The target is a nuclear transport factor 2 family protein from Empedobacter falsenii: MQQAHSIGDKDLTVVDKYIAPEYIQHNPNVADGSEAFKKAAEGWFKGAPKTKIDVQHIAAEGDLVFLHIKNINPDGSLKSTTDIFRLKDGKIVEHWDVHQDVPKESANLHTMF

The starting binder is a nanobody, numbered sequentially along its chain: EVQLVESGGGLVQPGGSLRLSCTASGMDFISDIVGWYRQAPGNQRELAATIFLFDIEKYADSVKGRFTISRDKNTVYLQMNSLKPEDTAVYYCHLLRPLGRRTSRQYWGQGTQVTVSS

Here is the predicted structure of the unmutated complex.
Amino acid sequence: MQQAHSIGDKDLTVVDKYIAPEYIQHNPNVADGSEAFKKAAEGWFKGAPKTKIDVQHIAAEGDLVFLHIKNINPDGSLKSTTDIFRLKDGKIVEHWDVHQDVPKESANLHTMF
Amino acid sequence: EVQLVESGGGLVQPGGSLRLSCTASGMDFISDIVGWYRQAPGNQRELAATIFLFDIEKYADSVKGRFTISRDKNTVYLQMNSLKPEDTAVYYCHLLRPLGRRTSRQYWGQGTQVTVSS
């Protein structure tokens, strides 16, 4: 399992390695706990291609870790995702996320990444 | 107190390979942010590679495709292939450890010299 370190690989046993059972979820589409996370992830991984997570920026403040991710929707279009994780004793105990689809046109000359 | 010990540096010809190791006393790296910074003479210390949550990897553009970061238990590795003279630097292991509300700590190793010279 050293090579299986992406959620996109459908190796859900890795969730127990990183996610605490008392995991608190703030995404309204996902229930609390590592078992709820596993259940929600089953649907998301069923048809998804295996991909590396493309982290653009990372920061930490206290026990929080912030990830800015260049993400891909099922239809192949781009999405900007920010994940926020709280850590305790080497495991994730809390999660927030924010998503914004990348529009076809922009008011400026820069990417969302 | 956490101590980071690097090893694996040395002298190598251009195109060669080296593998750096960094071991932390009594720690598990699974959720911590750990990586490698490098500093050439006269330059600022810069990120080379970092590995964090879910073993997600991030690399400086100058090393992408040539360097690979990995970790196992309390040891982080940097496999450096296709080395160039521009990679000559002291390489430092860096650990950012979130500890509690508004509390995090940074730890640095003493550094290991990598010299790429014909």

The target site spans strands running through K52 to I92, their connecting loops, and helical residues including V14, K17, Y18 and F37. Every structure and binding outcome here comes from computation, and none has been measured. Each design is compared with the parent, the best design so far. The starting nanobody has no reliably modelled position on the target.

Is predicted binding tighter or looser after F52L and S104D? Looser. The mutations trade a CDR2 ring for a smaller side chain and add a negative charge to CDR3. Neither this design nor its parent docks convincingly, so contacts cannot explain the drop. Both mutations are discarded.

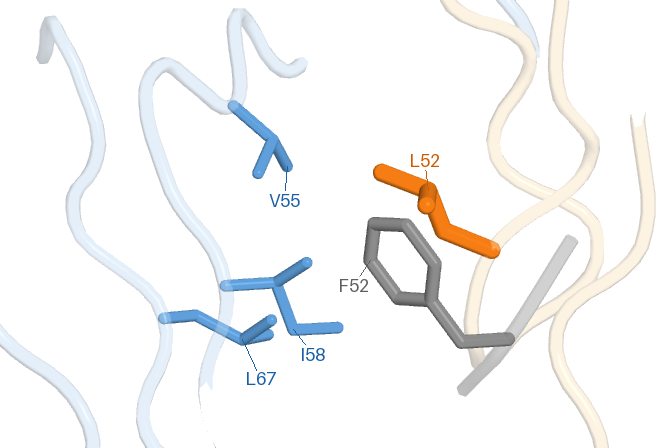
F52L near target V55, I58 and L67, with the old side chain in gray, the new one in orange and target residues in blue. Each close-up shows one of several predicted models, with close polar atoms joined by dashes; the discussion ignores those that don't recur across predictions.

Are S31G and P98T expected to increase affinity for the target? No, no change is expected. Binder G31 in CDR1 grazes target L87 and G90, while T98 in CDR3 rests against target D63 and L87. The parent offers no dependable contacts for comparison, and it stays in place.

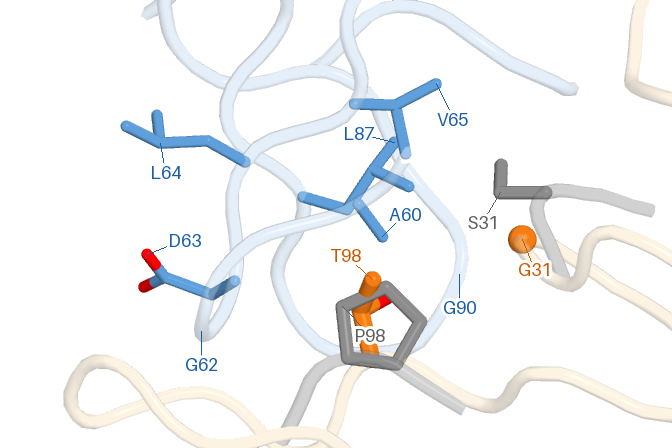
P98T and S31G with target residues including D63, L87 and G90.

Does a design with F29N and K58Y match, exceed or fall short of the parent's predicted binding? It exceeds it. The nanobody now has a defined pose, with Y58 in CDR2 lying against target V55, Q56 and I58. A broad ring plausibly covers this strand better than a flexible, charged lysine. Binder N29 makes no consistent contact, though its contribution cannot be separated out. Both mutations carry forward.

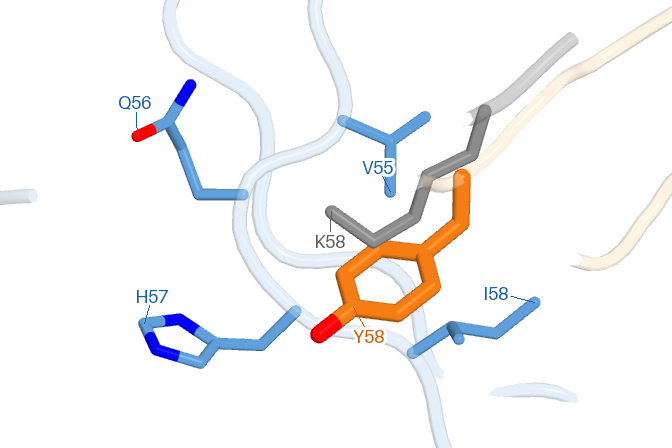
K58Y beside target V55, Q56, H57 and I58.

After Y58L and S104G, is the nanobody predicted to bind more or less avidly? Much less avidly, it seems, and the pose becomes uncertain again. In the parent, Y58 covers the target strand and S104 hydrogen bonds to the backbone of target G62. Losing the ring, the serine hydroxyl or both could be responsible. Neither mutation is kept.

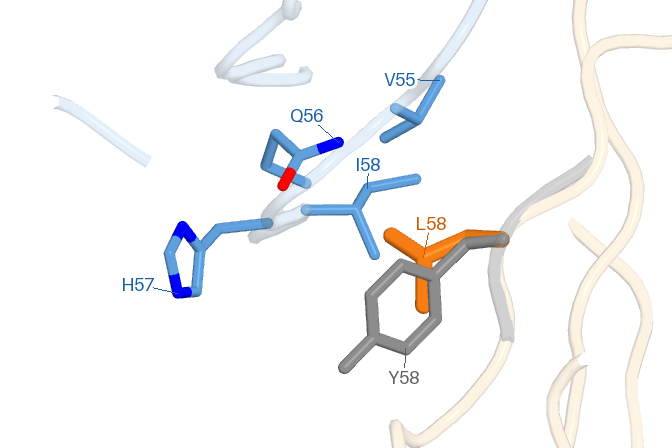
Y58L, laid onto the parent's pose, beside target V55, Q56, H57 and I58.

Does L53F make modelled binding tighter or looser? Neither, really. In CDR2, leucine touches target I92, and phenylalanine reaches F85 and L87 as well. Binder L47 and F54 also pick up contacts with target I58 and I92, respectively. The ring fits this hydrophobic patch, but the extra contact brings no clear gain here, so leucine stays.

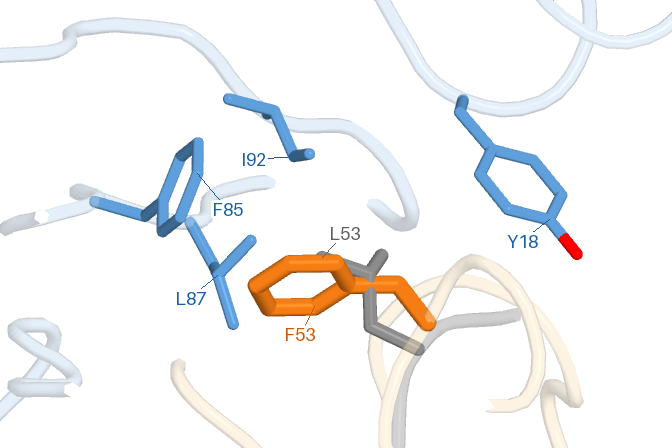
L53F among target Y18, F85, L87 and I92.

Is I33L expected to raise affinity? Yes, an increase is expected. Isoleucine at this CDR1 position touches target V65, while leucine touches both V65 and I58. Moving the branch one carbon farther from the backbone seems to suit the space between them. Binder F52 shifts from target I58 toward L87, and S31 loses a hydrogen bond to the backbone of target G90. With I33L as its only mutation, this design becomes the parent.

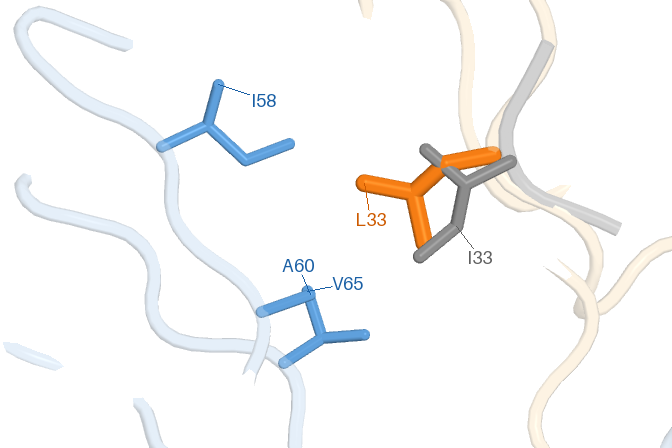
I33L near target I58, A60 and V65.

With I30L and F52L, does predicted binding hold, rise or fall? It falls. Binder L30 adds target K17 to the Y18 contact that isoleucine made. At binder position 52, the ring lay against target V65 and L87, whereas leucine sits by V55 and I58. Binder L33 and T50 lose target I58, and Y58 loses target Q56, although L47 and L53 gain contacts. The smaller residue at 52 may unsettle the hydrophobic center, but I30L could share the blame. Both are dropped.

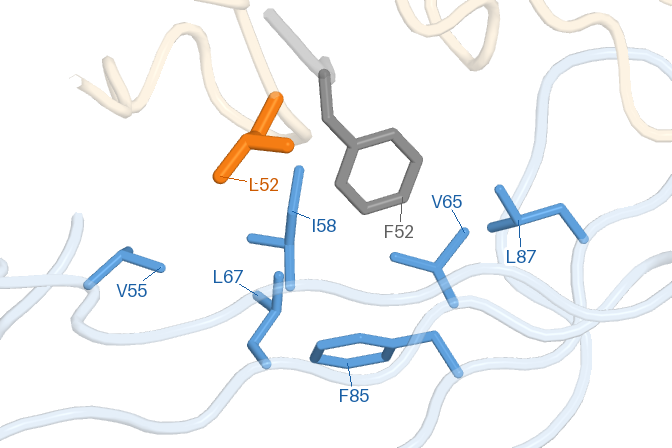
F52L with target residues including V55, I58, V65 and L87.

Do L33F and E57L give more or less avid binding in the model? Far less avid. Binder F33 touches the same target I58 and V65 as leucine did, so its bulk reaches nothing new, and T50 loses target I58. In CDR2, E57 formed a salt bridge with target K52, while L57 only brushes target K52, I53 and V55. The lost charge pair is a likely cost, perhaps compounded by crowding at 33. The parent stands.

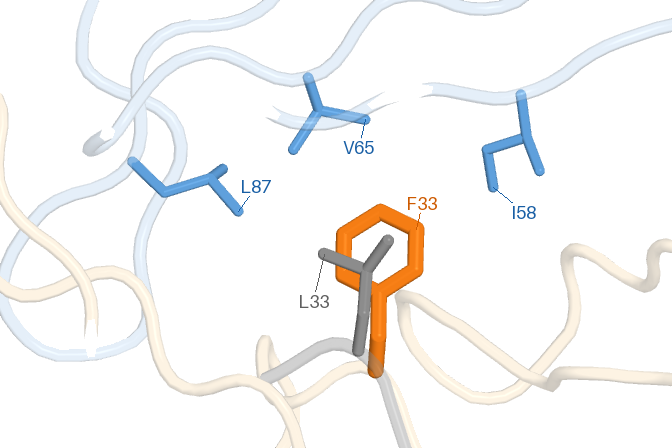
L33F near target I58, V65 and L87.

Tighter or looser predicted binding after D55E? About the same. The CDR2 aspartate hydrogen bonds to target S6, and the longer glutamate instead leans on target M1. These contacts near the target's N-terminus appear interchangeable, and D55 is retained.

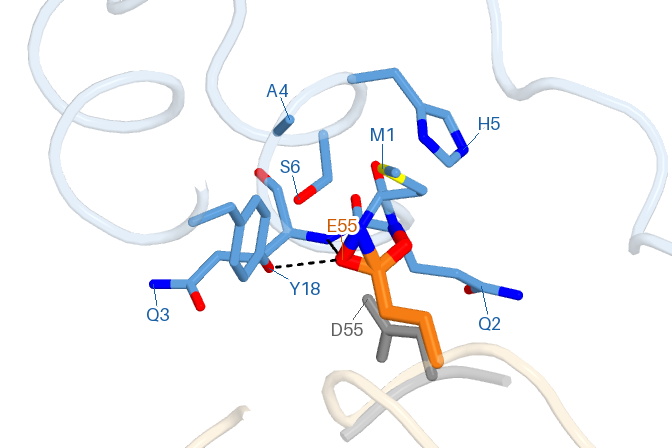
D55E beside target M1 through S6 and Y18.

Should we expect higher affinity from I30D and S104N? Yes, the prediction improves. Binder I30 simply rested on target Y18. Aspartate keeps that contact, hydrogen bonds to Y18 and forms a salt bridge with target K17, a natural match for a lysine beside a tyrosine. Binder N104 preserves serine's hydrogen bond to the target G62 backbone. The new interactions point to D30, though the mutations are not tested separately. Both join the parent.

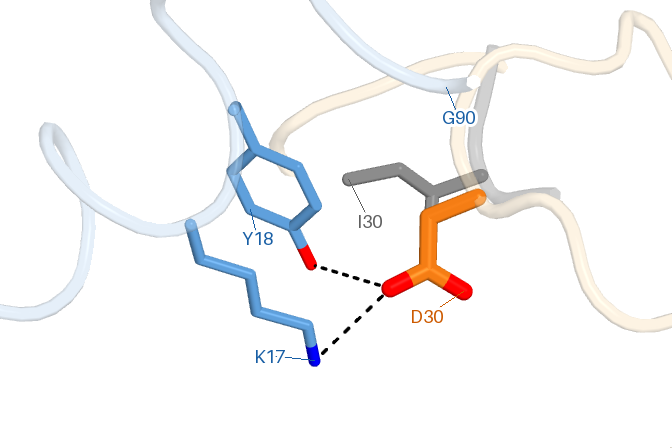
I30D near target K17, Y18 and G90.

Does the Y58R and N104H design retain, exceed or fall short of the parent's modelled binding? It falls far short. Binder R58 still touches target V55, Q56 and I58 and adds a hydrogen bond to the Q56 backbone, but loses H57. Binder H104 keeps the bond to target G62, while T50 loses target I58. So much survives that the contacts hardly explain the size of the drop, though a charged chain may be a poor substitute for the ring. Both mutations are rejected.

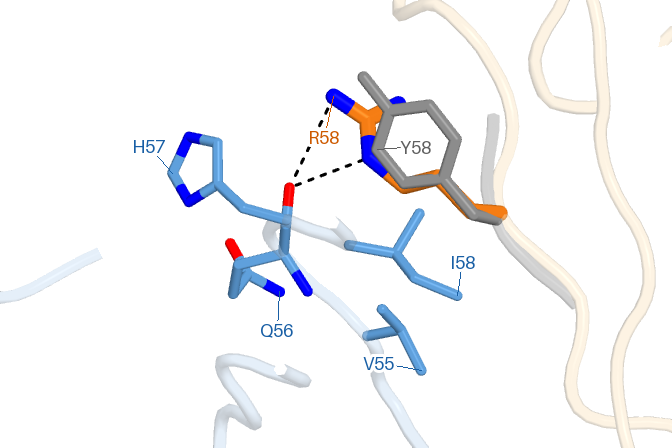
Y58R beside target V55, Q56, H57 and I58.

After L96Y and G100L, is binding expected to be more or less avid? Apparently neither. In CDR3, Y96 keeps leucine's contact with target A60 and hydrogen bonds to the G62 backbone. L100 settles against target D63, where glycine only skimmed D63, L87 and K88. The pose shifts, and binder F54 gains contacts with target S6, I7 and I19. Binder R101 and R102 lose their backbone hydrogen bonds to target D63, while R102 escapes the like charge of target R86. Gains and losses seem to cancel, and the parent is unchanged.

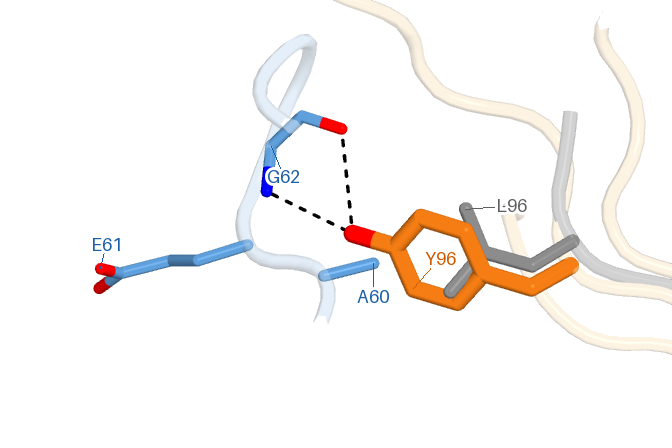
L96Y near target A60, E61 and G62.

Do L53P and L99Y tighten or loosen predicted binding? They loosen it sharply, leaving no trustworthy pose. In the parent, L53 nestles against target Y18 and I92, while L99 in CDR3 has only glancing contact with target D63, L87 and K88. Proline shortens the side chain and constrains the backbone, so it may disrupt CDR2, though the bulkier Y99 could also interfere. Neither is carried forward.

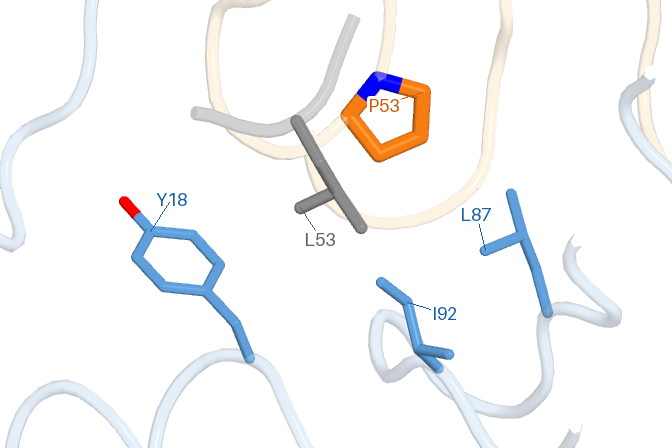
L53P near target Y18, L87 and I92.

Are Y58L and T103V expected to increase affinity? No, a large decrease is expected. Binder L58 touches the same target stretch as tyrosine, V55 through I58, and V103 grazes target G62 and D63 just as threonine did. Binder T50 loses target I58, while F52 and I56 gain contacts. These small changes leave the drop unexplained. Still, all three designs that replace Y58 fare much worse, each with a different second mutation, which suggests the ring matters. The parent stays.

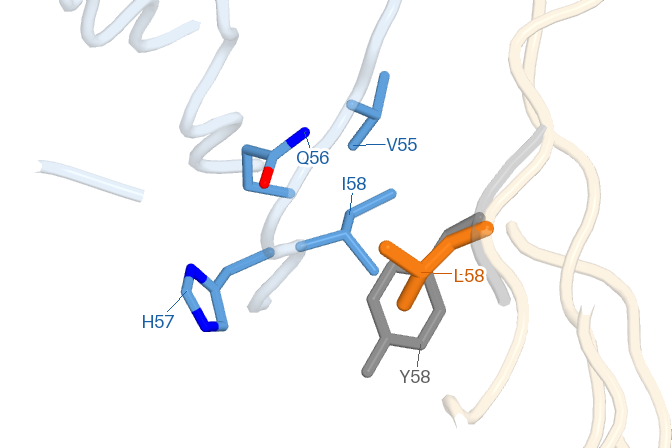
Y58L beside target V55, Q56, H57 and I58.

With S31G and L53F together, does predicted binding match, exceed or fall short of the parent's? It exceeds it. Binder S31 rested on target L87 and G90, whereas glycine makes a backbone-to-backbone hydrogen bond with G90. F53 keeps leucine's contacts with target Y18 and I92 and adds V65, F85 and L87. Binder F52 moves from target V65 to I58 and L67, as L33 and T50 release I58.

Both mutations appeared earlier in designs that made no headway. Perhaps glycine lets CDR1 approach closely enough for the ring to settle in, or the intervening mutations have prepared the fit. The pair carries forward.

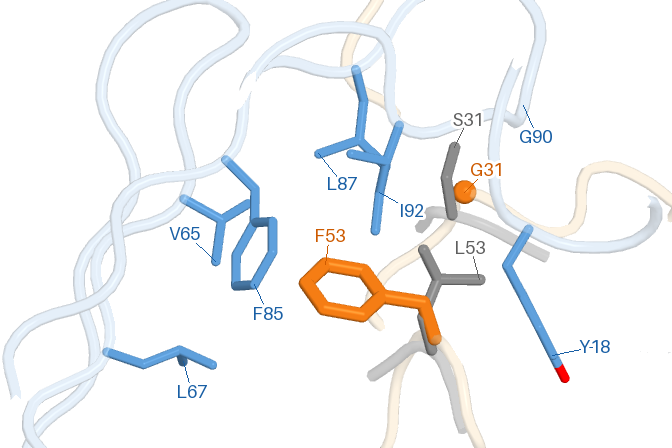
L53F and S31G with target residues including Y18, V65, F85, L87, G90 and I92.

After F54Y, does the modelled nanobody bind more or less avidly? Far less avidly, it seems. F54 in CDR2 sits among target V14, Y18, I19 and F37, and tyrosine keeps only V14 and Y18. Binder G31 also loses its bond to target G90, and F53 loses target V65. The only chemical change is one hydroxyl, which this largely nonpolar pocket probably cannot accommodate without displacing the ring. Phenylalanine stays.

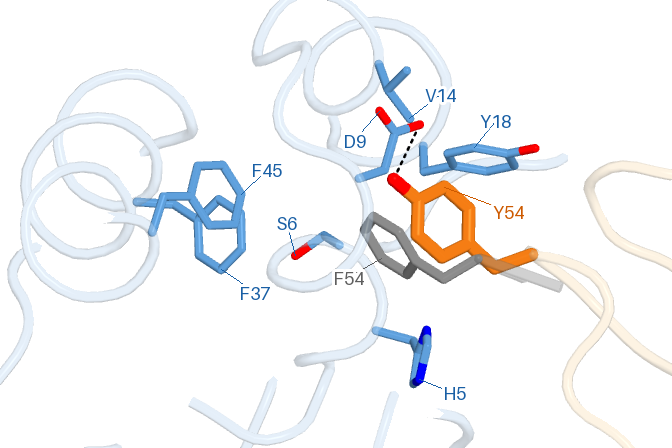
F54Y with target residues including V14, Y18 and F37.

Is predicted binding tighter or looser after F53I and R102G? Looser. Binder I53 holds target Y18 and I92 but gives up V65, F85 and L87, and G31 loses its bond to target G90. G102 keeps the backbone hydrogen bond to target D63 and removes a positive charge near target R86. Any relief from that repulsion is apparently outweighed, most likely by the lost ring, so neither mutation is kept.

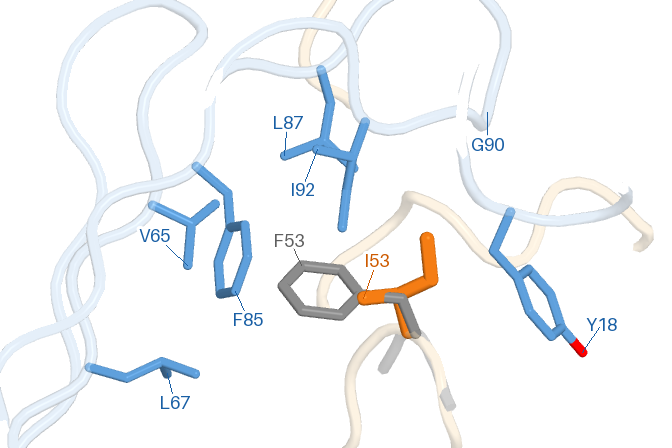
F53I with target residues including Y18, V65, F85, L87 and I92.

The best design carries F29N, I30D, S31G, I33L, L53F, K58Y and S104N. It has a confidently modelled interface and is predicted to bind far better than the start: EVQLVESGGGLVQPGGSLRLSCTASGMDNDGDLVGWYRQAPGNQRELAATIFFFDIEYYADSVKGRFTISRDKNTVYLQMNSLKPEDTAVYYCHLLRPLGRRTNRQYWGQGTQVTVSS

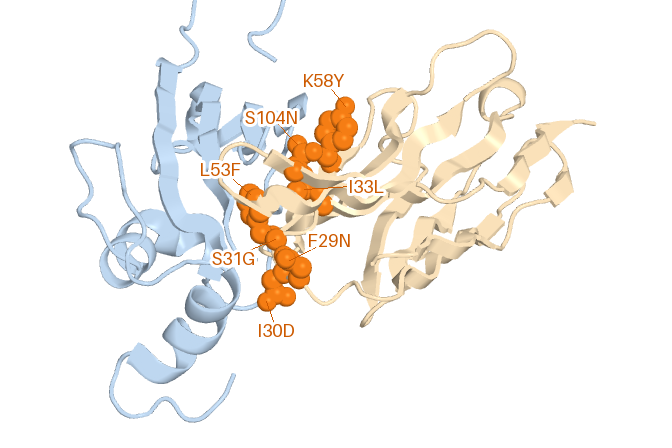
The final complex, with the target in pale blue, the binder in pale orange and side chains that differ from the start as orange spheres.

For this target, the predictions favor an aromatic CDR2 spread over a hydrophobic surface. Binder F52 meets target I58 and L67, F53 covers target Y18, V65, F85, L87 and I92, and F54 fills the pocket by target V14, Y18, I19 and F37. Binder Y58 lies along target V55 and I58. In CDR1, leucine suits position 33 beside target V65.

Around that center, they favor small or polar residues: binder D30 beside target K17 and Y18, G31 against the target G90 backbone, and E57 paired with target K52. CDR3 rests L96 and P98 on the target's A60, D63 and L87, and hydrogen bonds to target D63 and G62 through the backbone of R101 and R102 and through N104.

The clearest thing to avoid is a hydroxyl on the ring at binder position 54. With less certainty, since these mutations came in pairs, the predictions also disfavor replacing the rings at 52, 53 or 58, putting proline at 53, and enlarging 33 while removing the charge at 57.